# Tuning a minibinder against a DUF2344 domain-containing protein

The target, a DUF2344 domain-containing protein from a bioreactor metagenome: MSSEAEWFEVQLSEEMSPEEFLRRANMAMPRGMSVSGAFAAPENFGSLSAKLRAAGYLIDLAFTEAVSKEKLQSTLEEMLSGEIIINKRTKGGIKPVDMRPYILRVSVGQVEGDQAALHVLGKLQADGGLRVDAFIDALLERLDAHAAYEIHRTHMYFAEDGLLPHLPAE

The starting binder, 65 residues long: VIIVAKLRFDPDEDDDDDDDIIEFDFRLGDPFIRIRYNKKTGQLIVRSRTEDHEYVFMVDYKLDR

Structure prediction before any mutation:
């Protein structure tokens, strides 16, 4: 999995400008990681995790046999028209869970040969959200298909506060 | 002070493809900051600790656990 937008917060014991934070943090990052977009949280900002509402994902699929864009679209339309029940293993046993309420939007991106892209917007809260891998596995089952896939979190969306990305209006 | 920022991870630049977990510490003055990122699930944990406080931020997108 890759990510372009993992928003986080950190408490420092002393004052530091966001620019200096970025400079020093990026000097310490391992290869393949970086930070950007820093700002000092204003008074009454609250908890970043309590503000979290949704995330956007890009899923790259590599099918064992090509699947048409039209079949992907029609299958997704059928899935999204009803409940999407999965069995979740819990401490108390296996429980059915409906994923449909966690799915805000799905669209098919580019389809080329046996390669396809999906764009998924799902609920994401501090204590839970859309299980994107479970959703993709359910789609593959409905398609009667096999694919390797990679999940990329491209966006995190928050409650409106003027400082963080918020969910776009429909 | 509380800083809010955006982390990016690009696996094509990561040399350690056998580990699911990236974890590292760094210091910005007195506190240290620990970042733990699970490359498989996308879970991010950021901890900062000062003399009297510990702050934890976690995002968990509920991959199969």
């Amino acid at each position: 999995m890759s990510s372009e937008a993992e928003w986080f917060e950190v408490q420092l014991s002393e004052e530091m400008s966001p620019e200096e934070f970025l400079r020093r943090a990026n000097m310490a990052m391992p290869r393949g990681m970086s930070v950007s977009g820093a700002f000092a949280a204003p008074e009454n900002f609250g908890s970043l995790s309590a503000k979290l509402r949704a995330a956007g994902y890009l899923i790259d699929l590599a099918f064992t046999e090509a699947v048409s864009k039209e079949k992907l679209q029609s299958t997704l339309e059928e899935m999204l028209s009803g409940e999407i029940i999965i069995n979740k293993r819990t401490k108390g046993g296996i429980k059915p869970v409906d994923m449909r309420p966690y799915i805000l939007r799905v669209s098919v991106g580019q389809v080329e040969g046996d390669q396809a892209a999906l764009h998924v917007l799902g609920k994401l809260q501090a204590d839970g959200g859309l299980r994107v891998d479970a959703f993709i596995d359910a789609l593959l089952e409905r398609l009667d298909a096999h694919a390797a896939y990679e999940i990329h979190r491209t966006h995190m969306y928050f409650a409106e506060d003027g400082l963080l990305p918020h969910l776009p209006a429909e | 002070v509380i800083i809010v920022a955006k982390l990016r991870f690009d696996p094509d630049e990561d040399d350690d493809d056998d580990d699911d977990i990236i974890e590292f510490d760094f210091r910005l003055g007195d506190p240290f900051i620990r970042i733990r990122y699970n490359k498989k699930t996308g879970q991010l944990i950021v901890r900062s600790r000062t003399e009297d406080h510990e702050y934890v931020f976690m995002v968990d997108y509920k991959l199969d656990r």

The site centres on two target strands, around E6 to L12 and M33 to S36. The binder's first strand makes backbone hydrogen bonds with both, while its other four strands surround target side chains such as F8, V10 and M33. Its tail reaches toward target R131 and D133.

All structures and binding outcomes here are computed, not measured. Each variant is built from, and compared with, the best design so far, called the template.

## 1. I3F, T41W, G42W and Y55R

Binder I3, in the first strand, rests against target F21 and A40. T41 grazes target M1, G42's backbone bonds to target R153, and Y55 meets target Q11. Are these mutations favourable for binding?

They are predicted to be unfavourable, and the variant cannot be placed reliably on the target. Added bulk may be responsible, but no mutation is isolated.

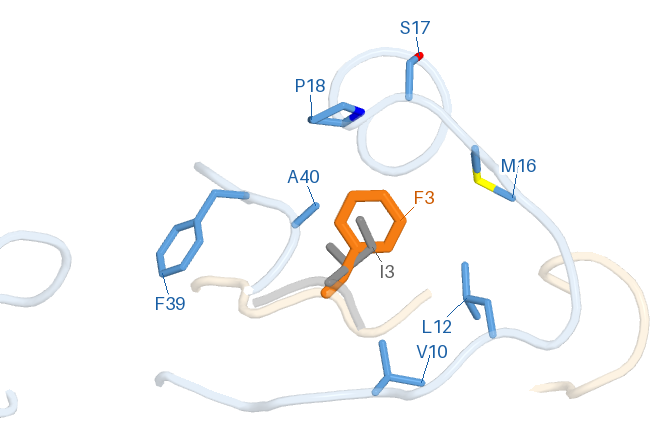
I3F near target V10, L12 and P18, with the old side chain gray, the new one orange and target residues blue. The close-ups each come from a single predicted structure, whose polar contacts are dashed; the discussion ignores those that don't recur across predictions.

## 2. V1K, A5V, L7Q and F24Y

Along the binder's first strand, V1 touches target L12 and E15, while A5 and L7 flank target F8. Second-strand F24 covers target M29, P30 and M33. Is this variant a stronger binder?

No, it is predicted to be far weaker, with no dependable bound arrangement. Crowding and added polarity in a greasy region are plausible causes.

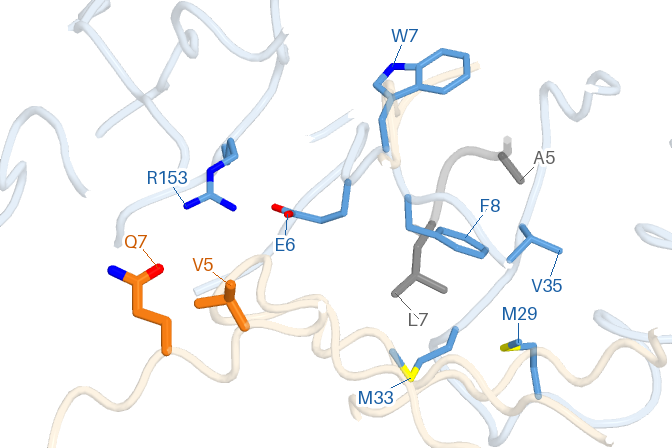
L7Q and A5V laid onto the earlier design's pose, near target E6, F8 and M33.

## 3. F57Y, D60P, K62V and D64E

Binder F57, in the fifth strand, sits among target W7, F8, E9, L48 and S49. In the tail, D60 skims target L124, and K62 and D64 skim target R131 and D133. What do these mutations do to affinity?

They raise predicted affinity, and all four enter the template. Y57 adds a hydrogen bond to target W7's backbone, and P60 settles against target L124 and G128. V62 pairs backbones with target V132, and E64 forms a salt bridge with target R131. A better-anchored tail probably contributes.

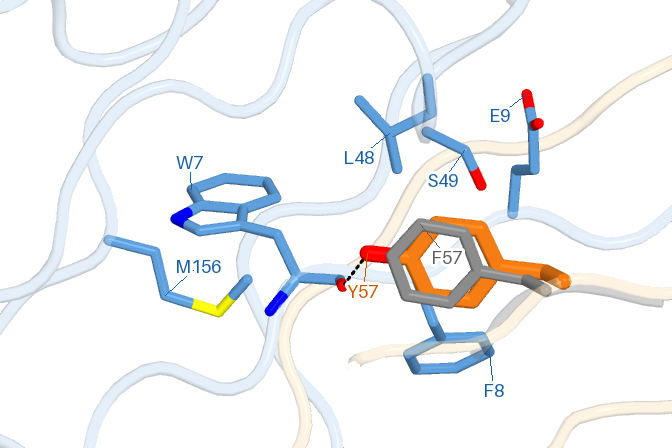
F57Y among target W7, F8, E9, L48 and S49.

## 4. I3M, G29E, P60V and L63Q

Binder I3 contacts target F21 and A40, and loop residue G29 brushes target E14 and R24. P60 meets target L124 and G128, while L63 nestles among target M1, V132, D133 and I151. Does the target gain a stronger partner?

No, a much weaker one is predicted. M3 reaches target L12 and P18, and E29 pairs with target R24, but V60 and Q63 largely let go. Loosening the tail probably outweighs those gains.

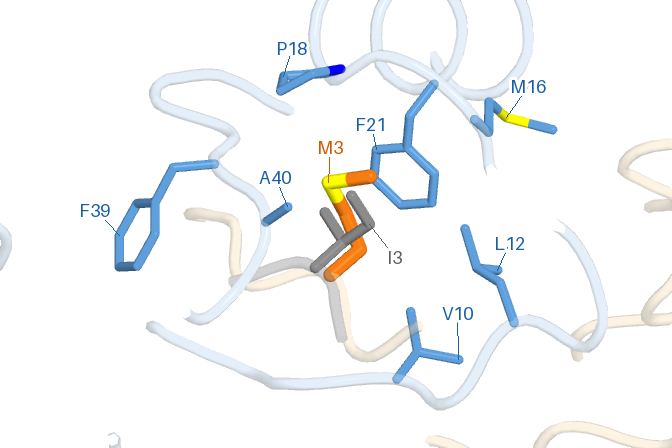
I3M beside target L12, P18, F21 and F39.

## 5. I3K, E13Y, Y55H and E64R

Binder I3 lies against target F21 and A40, loop residue E13 against target G32, and Y55 against target E9 and Q11. E64 pairs with target R131. What's the verdict?

Neutral: predicted binding is about the same, so the template stays. K3 keeps its packing and bonds to target M16's backbone, Y13 shifts to target R31, and H55 keeps the same neighbours. R64 finds target D133 and D137, suggesting that one salt bridge can stand in for another.

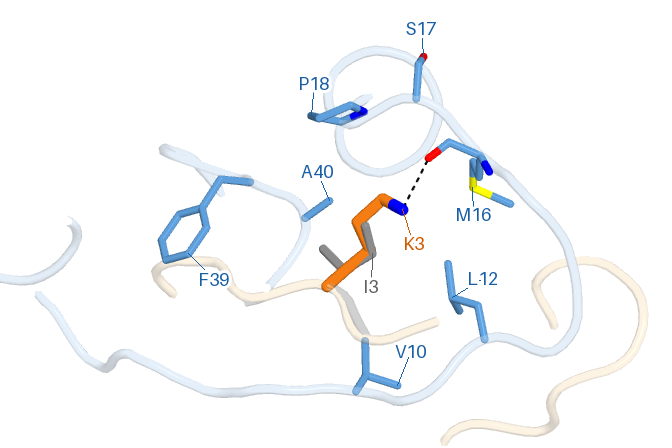
I3K beside target L12, M16, P18 and A40.

## 6. I2V, D14I, L28R and L63W

Binder I2 touches target Q11 and A41, and loop residue D14 grazes target R31. Second-strand L28 sits among target L12, M16, F21 and R24, while L63 occupies the patch around target I151. Is this set favourable or unfavourable?

Unfavourable, by prediction. V2 keeps its contacts and I14 gains target G32 and M33, but R28 and W63 mostly disengage. Arginine probably suits neither the greasy patch nor the positive target R24, and tryptophan may be too large.

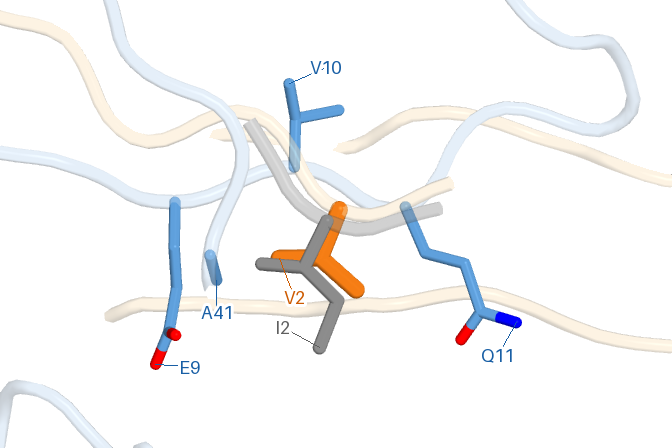
I2V near target Q11 and A41.

## 7. V46L, E51N, Y61K and R65Y

Binder V46, in the fourth strand, touches target F8, while loop residue E51 has no lasting contact. Y61 leans on target R131, and R65 brushes target D133. Does this variant bind more strongly?

No, it is modelled as weaker. L46 adds target V10, N51 stays free and Y65 picks up target R131, but K61 leaves that arginine. Charge repulsion could explain the retreat.

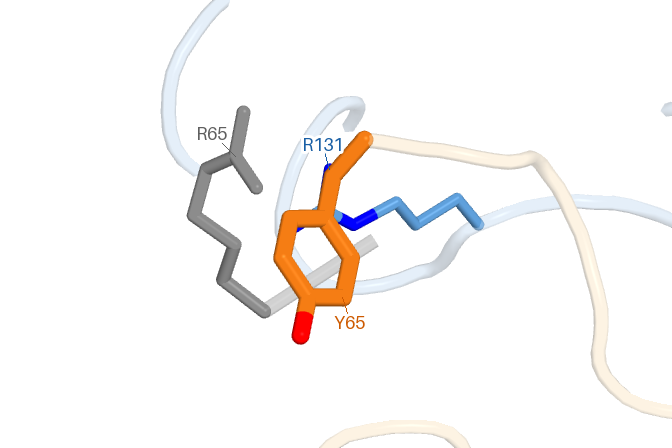
R65Y beside target R131, with the old binder laid onto the new pose.

## 8. E13D, F24P, P31I and I35V

Binder E13 touches target G32, and F24 covers target M29, P30 and M33. In the third strand, P31 skims target S13 and I35 skims target M29. What happens to affinity?

Computed affinity falls. P24 keeps the same partners and I31 gains target L12 and S13, while D13 and V35 make little or no contact. Proline lacks a backbone NH, so it may disturb the second strand.

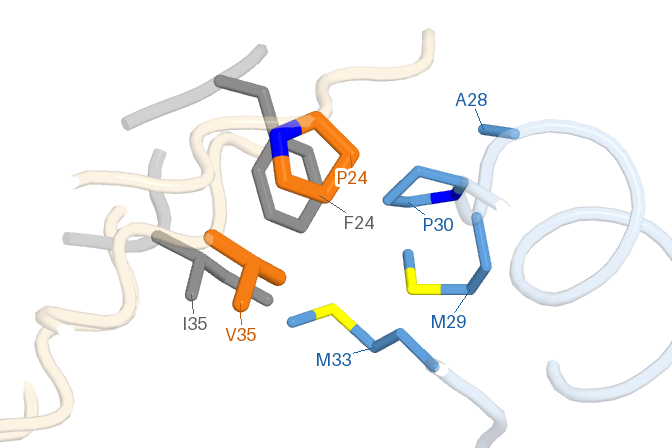
F24P and I35V near target M29, P30 and M33.

## 9. V46A and H53W

Binder V46 rests on target F8, while fifth-strand H53 has no regular partner on the target. Do these mutations make a stronger partner?

No, the prediction is a far weaker one, and its position on the target is uncertain. Alanine may leave a cavity beside target F8, though the bulky tryptophan could also be responsible.

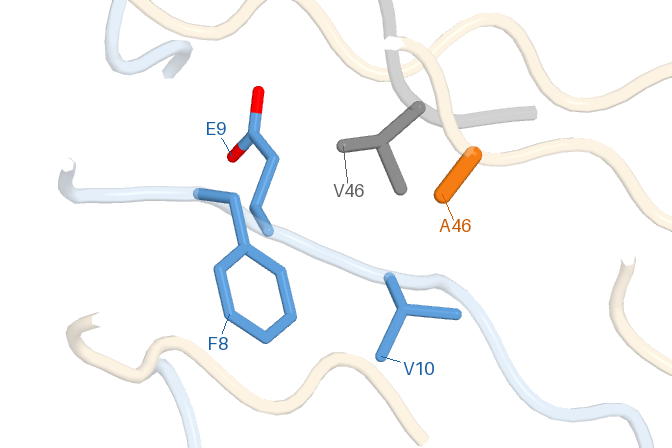
V46A beside target F8, E9 and V10.

## 10. I22F and F24Y

In the binder's second strand, I22 touches target M33, and F24 touches target M29, P30 and M33. What's the verdict on this pair?

Unfavourable, with weaker predicted binding. F22 loses its hold, and Y24 gives up target M29. This methionine-rich surface may not readily accommodate the extra bulk or the hydroxyl.

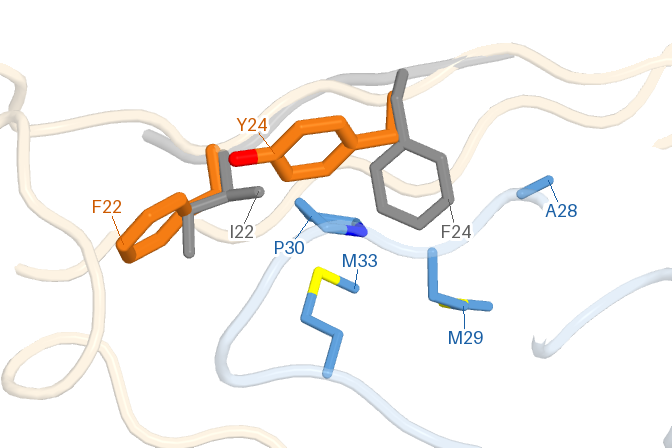
F24Y and I22F near target M29, P30 and M33.

## 11. V46I, E51K, P60K and E64K

Binder V46 meets target F8, and E51 is free. P60 sits against target L124 and G128, and E64 pairs with target R131. Are these mutations favourable?

They are computed to be unfavourable. I46 still touches target F8, but none of the lysines holds a contact. Lost tail anchoring seems likelier than charge reversal alone, since arginine at position 64 finds new partners in variant 5.

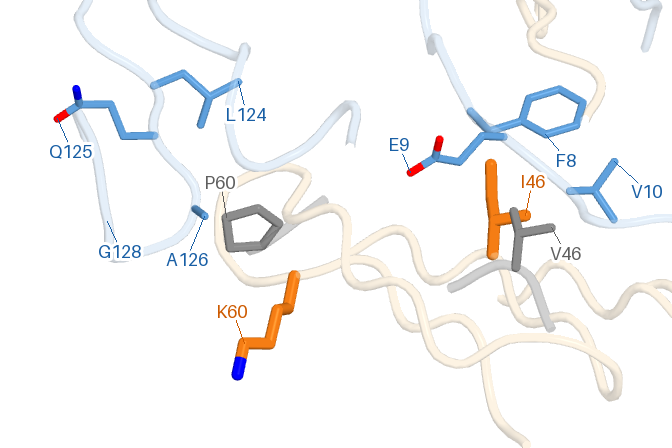
P60K and V46I with target F8, L124 and G128.

## 12. L63I

Binder L63 lies in the tail, among target M1, V132, D133 and I151. Is the L63I variant a stronger binder?

Yes, it is predicted to be stronger, and it becomes the template. I63 keeps target M1, D133 and I151, while binder V62 now rests against target V132. Isoleucine branches close to the backbone and favours extended conformations, which may help seat the tail.

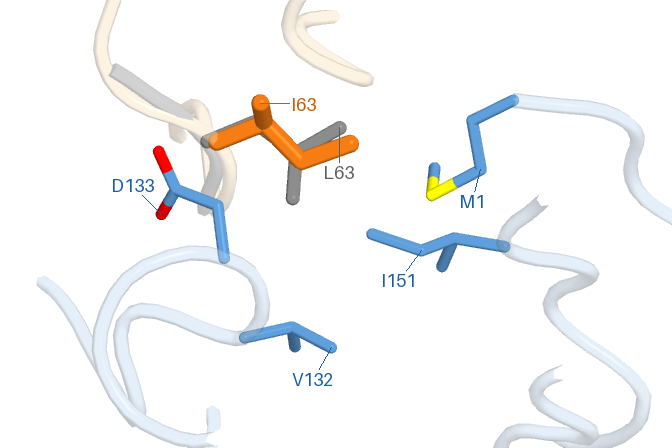
L63I among target M1, V132, D133 and I151.

## 13. L28M

Binder L28 contacts target L12, M16, F21 and R24. What does L28M do to affinity?

It leaves predicted affinity essentially unchanged, and the template keeps leucine. M28 retains those neighbours and adds target A25, so either hydrophobic side chain seems to serve.

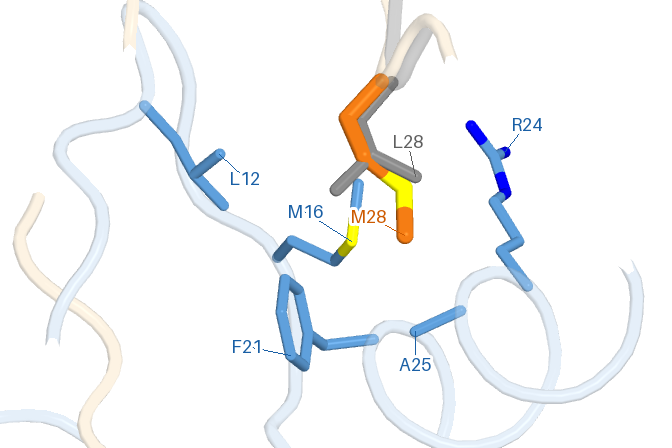
L28M among target L12, M16, F21, R24 and A25.

## 14. V1M and Y55H

Binder V1 pairs backbones with target L12 and touches target E14 and E15. Y55 lies over target E9 and Q11, hydrogen bonding to the former. Does the target get a stronger partner?

Yes, a stronger one is predicted, and both mutations are kept. Binder M1 now touches target E15 and M16, while H55 keeps its packing without the hydrogen bond. Methionine's longer reach may help, but neither mutation is tested alone.

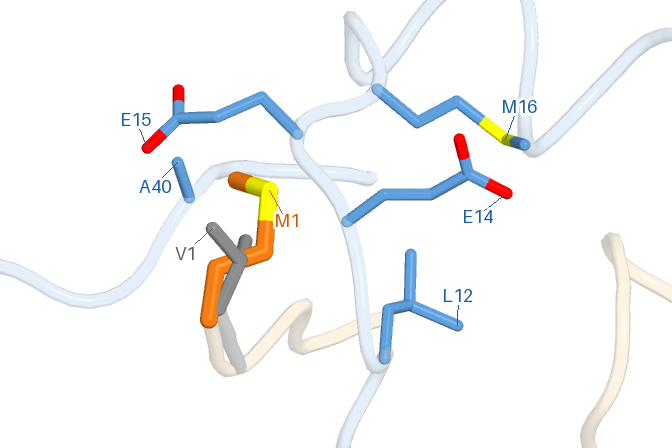
V1M near target L12, E14, E15 and M16.

## 15. K6N, F9I, V59M and V62N

In the binder's first strand, K6 lies along target A5 and W7, and F9 touches target M1, S2 and M33. V59 meets target M156, and V62 pairs backbones with target V132. What's the verdict here?

Strongly unfavourable, with far weaker predicted binding. N6 gains hydrogen bonds to the target backbone, I9 loses some packing, and M59 adds target L52. N62 loses both its packing and its backbone bond, so a detached tail is a likely contributor.

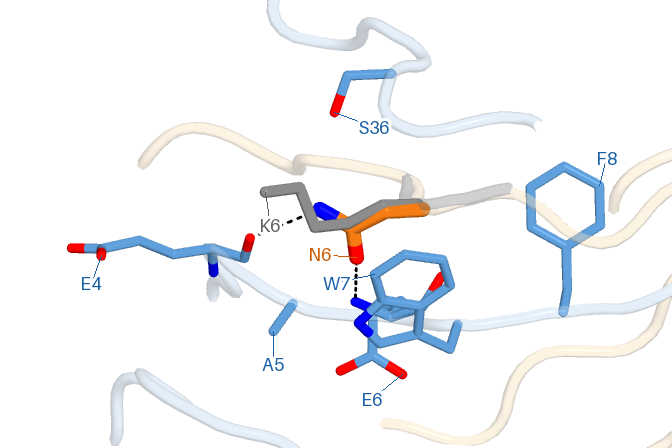
K6N beside target E4, E6, W7 and S36.

## 16. E13N and Y57R

Binder E13 only brushes target R31 and G32, whereas Y57 is enclosed by target W7, F8, E9, L48 and S49. Is this pair favourable or unfavourable?

It is predicted to be very unfavourable. N13 stays peripheral, and R57 forms a salt bridge with target E9 but abandons the other neighbours. A charge pair apparently cannot replace the ring's packing.

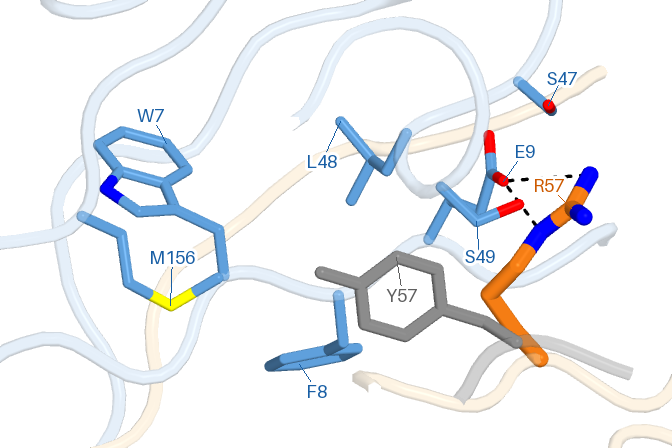
Y57R among target W7, F8, E9, L48 and S49.

## 17. I3F, E13D, I22F and Y57N

Binder I3 touches target L12 and F21, E13 skims target R31 and G32, and I22 meets target M33. Y57 fills the pocket between target W7 and L48. Is this a stronger binder?

No, it is expected to be far weaker. F3 and F22 gain contacts and D13 has none, while N57 loses target W7, L48 and S49. Removing the ring again looks costly, though phenylalanine at position 3 may also crowd its surroundings.

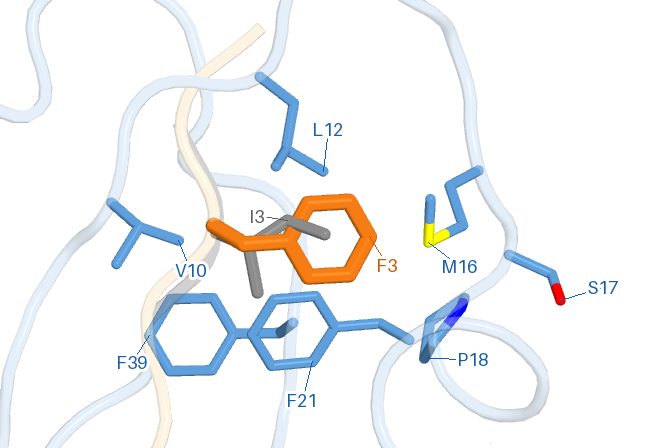
I3F among target L12, M16, P18, F21 and F39.

## 18. F9I, F24V, G29D and P31T

Binder F9 touches target M1, S2 and M33, and F24 covers target M29, P30 and M33. G29 grazes target E14 and R24, and P31 grazes target S13. What do these mutations do to affinity?

They raise it in the prediction, and all four are kept. I9 shifts to target E6, and V24 holds the same patch as before. D29 forms a salt bridge with target R24, despite the nearby negative target E14. T31 touches target L12 and hydrogen bonds to target S13. These polar contacts may help, as may the strand-friendly branched residues, but their effects cannot be separated.

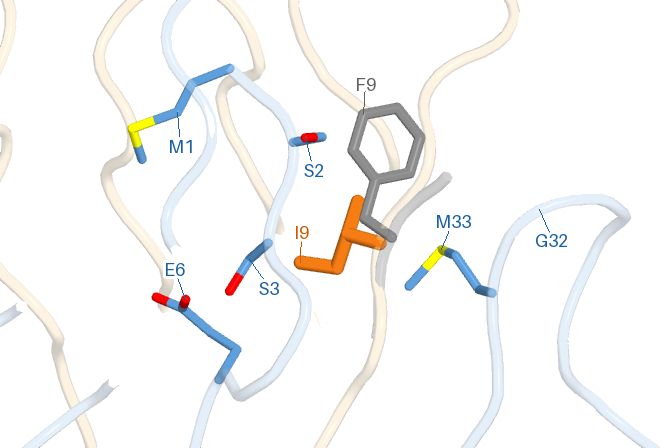
F9I near target M1, S2, S3, E6 and M33.

## What this target wants from a binder

Variant 18 is the best design overall, with far better predicted binding than the start: MIIVAKLRIDPDEDDDDDDDIIEVDFRLDDTFIRIRYNKKTGQLIVRSRTEDHEHVYMVPYVIER

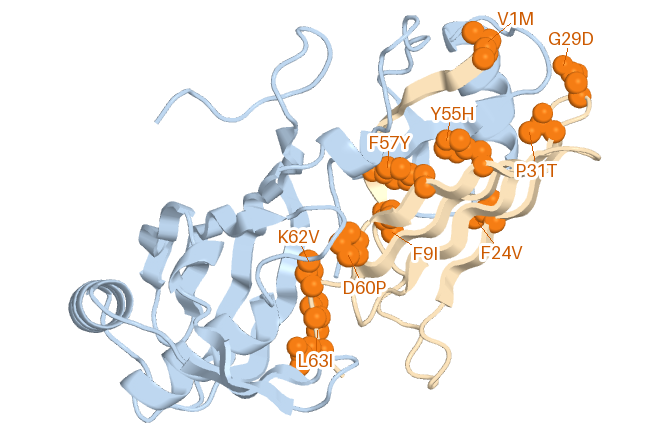
The final complex, with the target pale blue, the binder pale orange and side chains that differ from the start as orange spheres.

The predictions favour a first strand that pairs backbones with the target on both sides, backed by hydrophobic side chains. Valine suits binder position 46 against target F8, and leucine or methionine suits position 28 near target F21. Position 24 covers target M29 and M33 with either valine or phenylalanine. Position 57 appears to need an aromatic ring, with tyrosine also bonding to target W7's backbone.

The predictions also favour an anchored tail, with binder P60, Y61, V62, I63 and E64 running past target L124, R131, V132 and D133. At the rim, the best design carries methionine at position 1, aspartate at 29 facing target R24, and threonine at 31 facing target S13.

Predicted binding suffers in variants that remove the ring at 57, put proline or tyrosine at 24, shrink 46, place arginine at 28, or make 62 or 63 polar. Those mutations all arrive alongside others, so each warning is an inference. Across these variants, new contacts rarely seem to make up for losing an established anchor.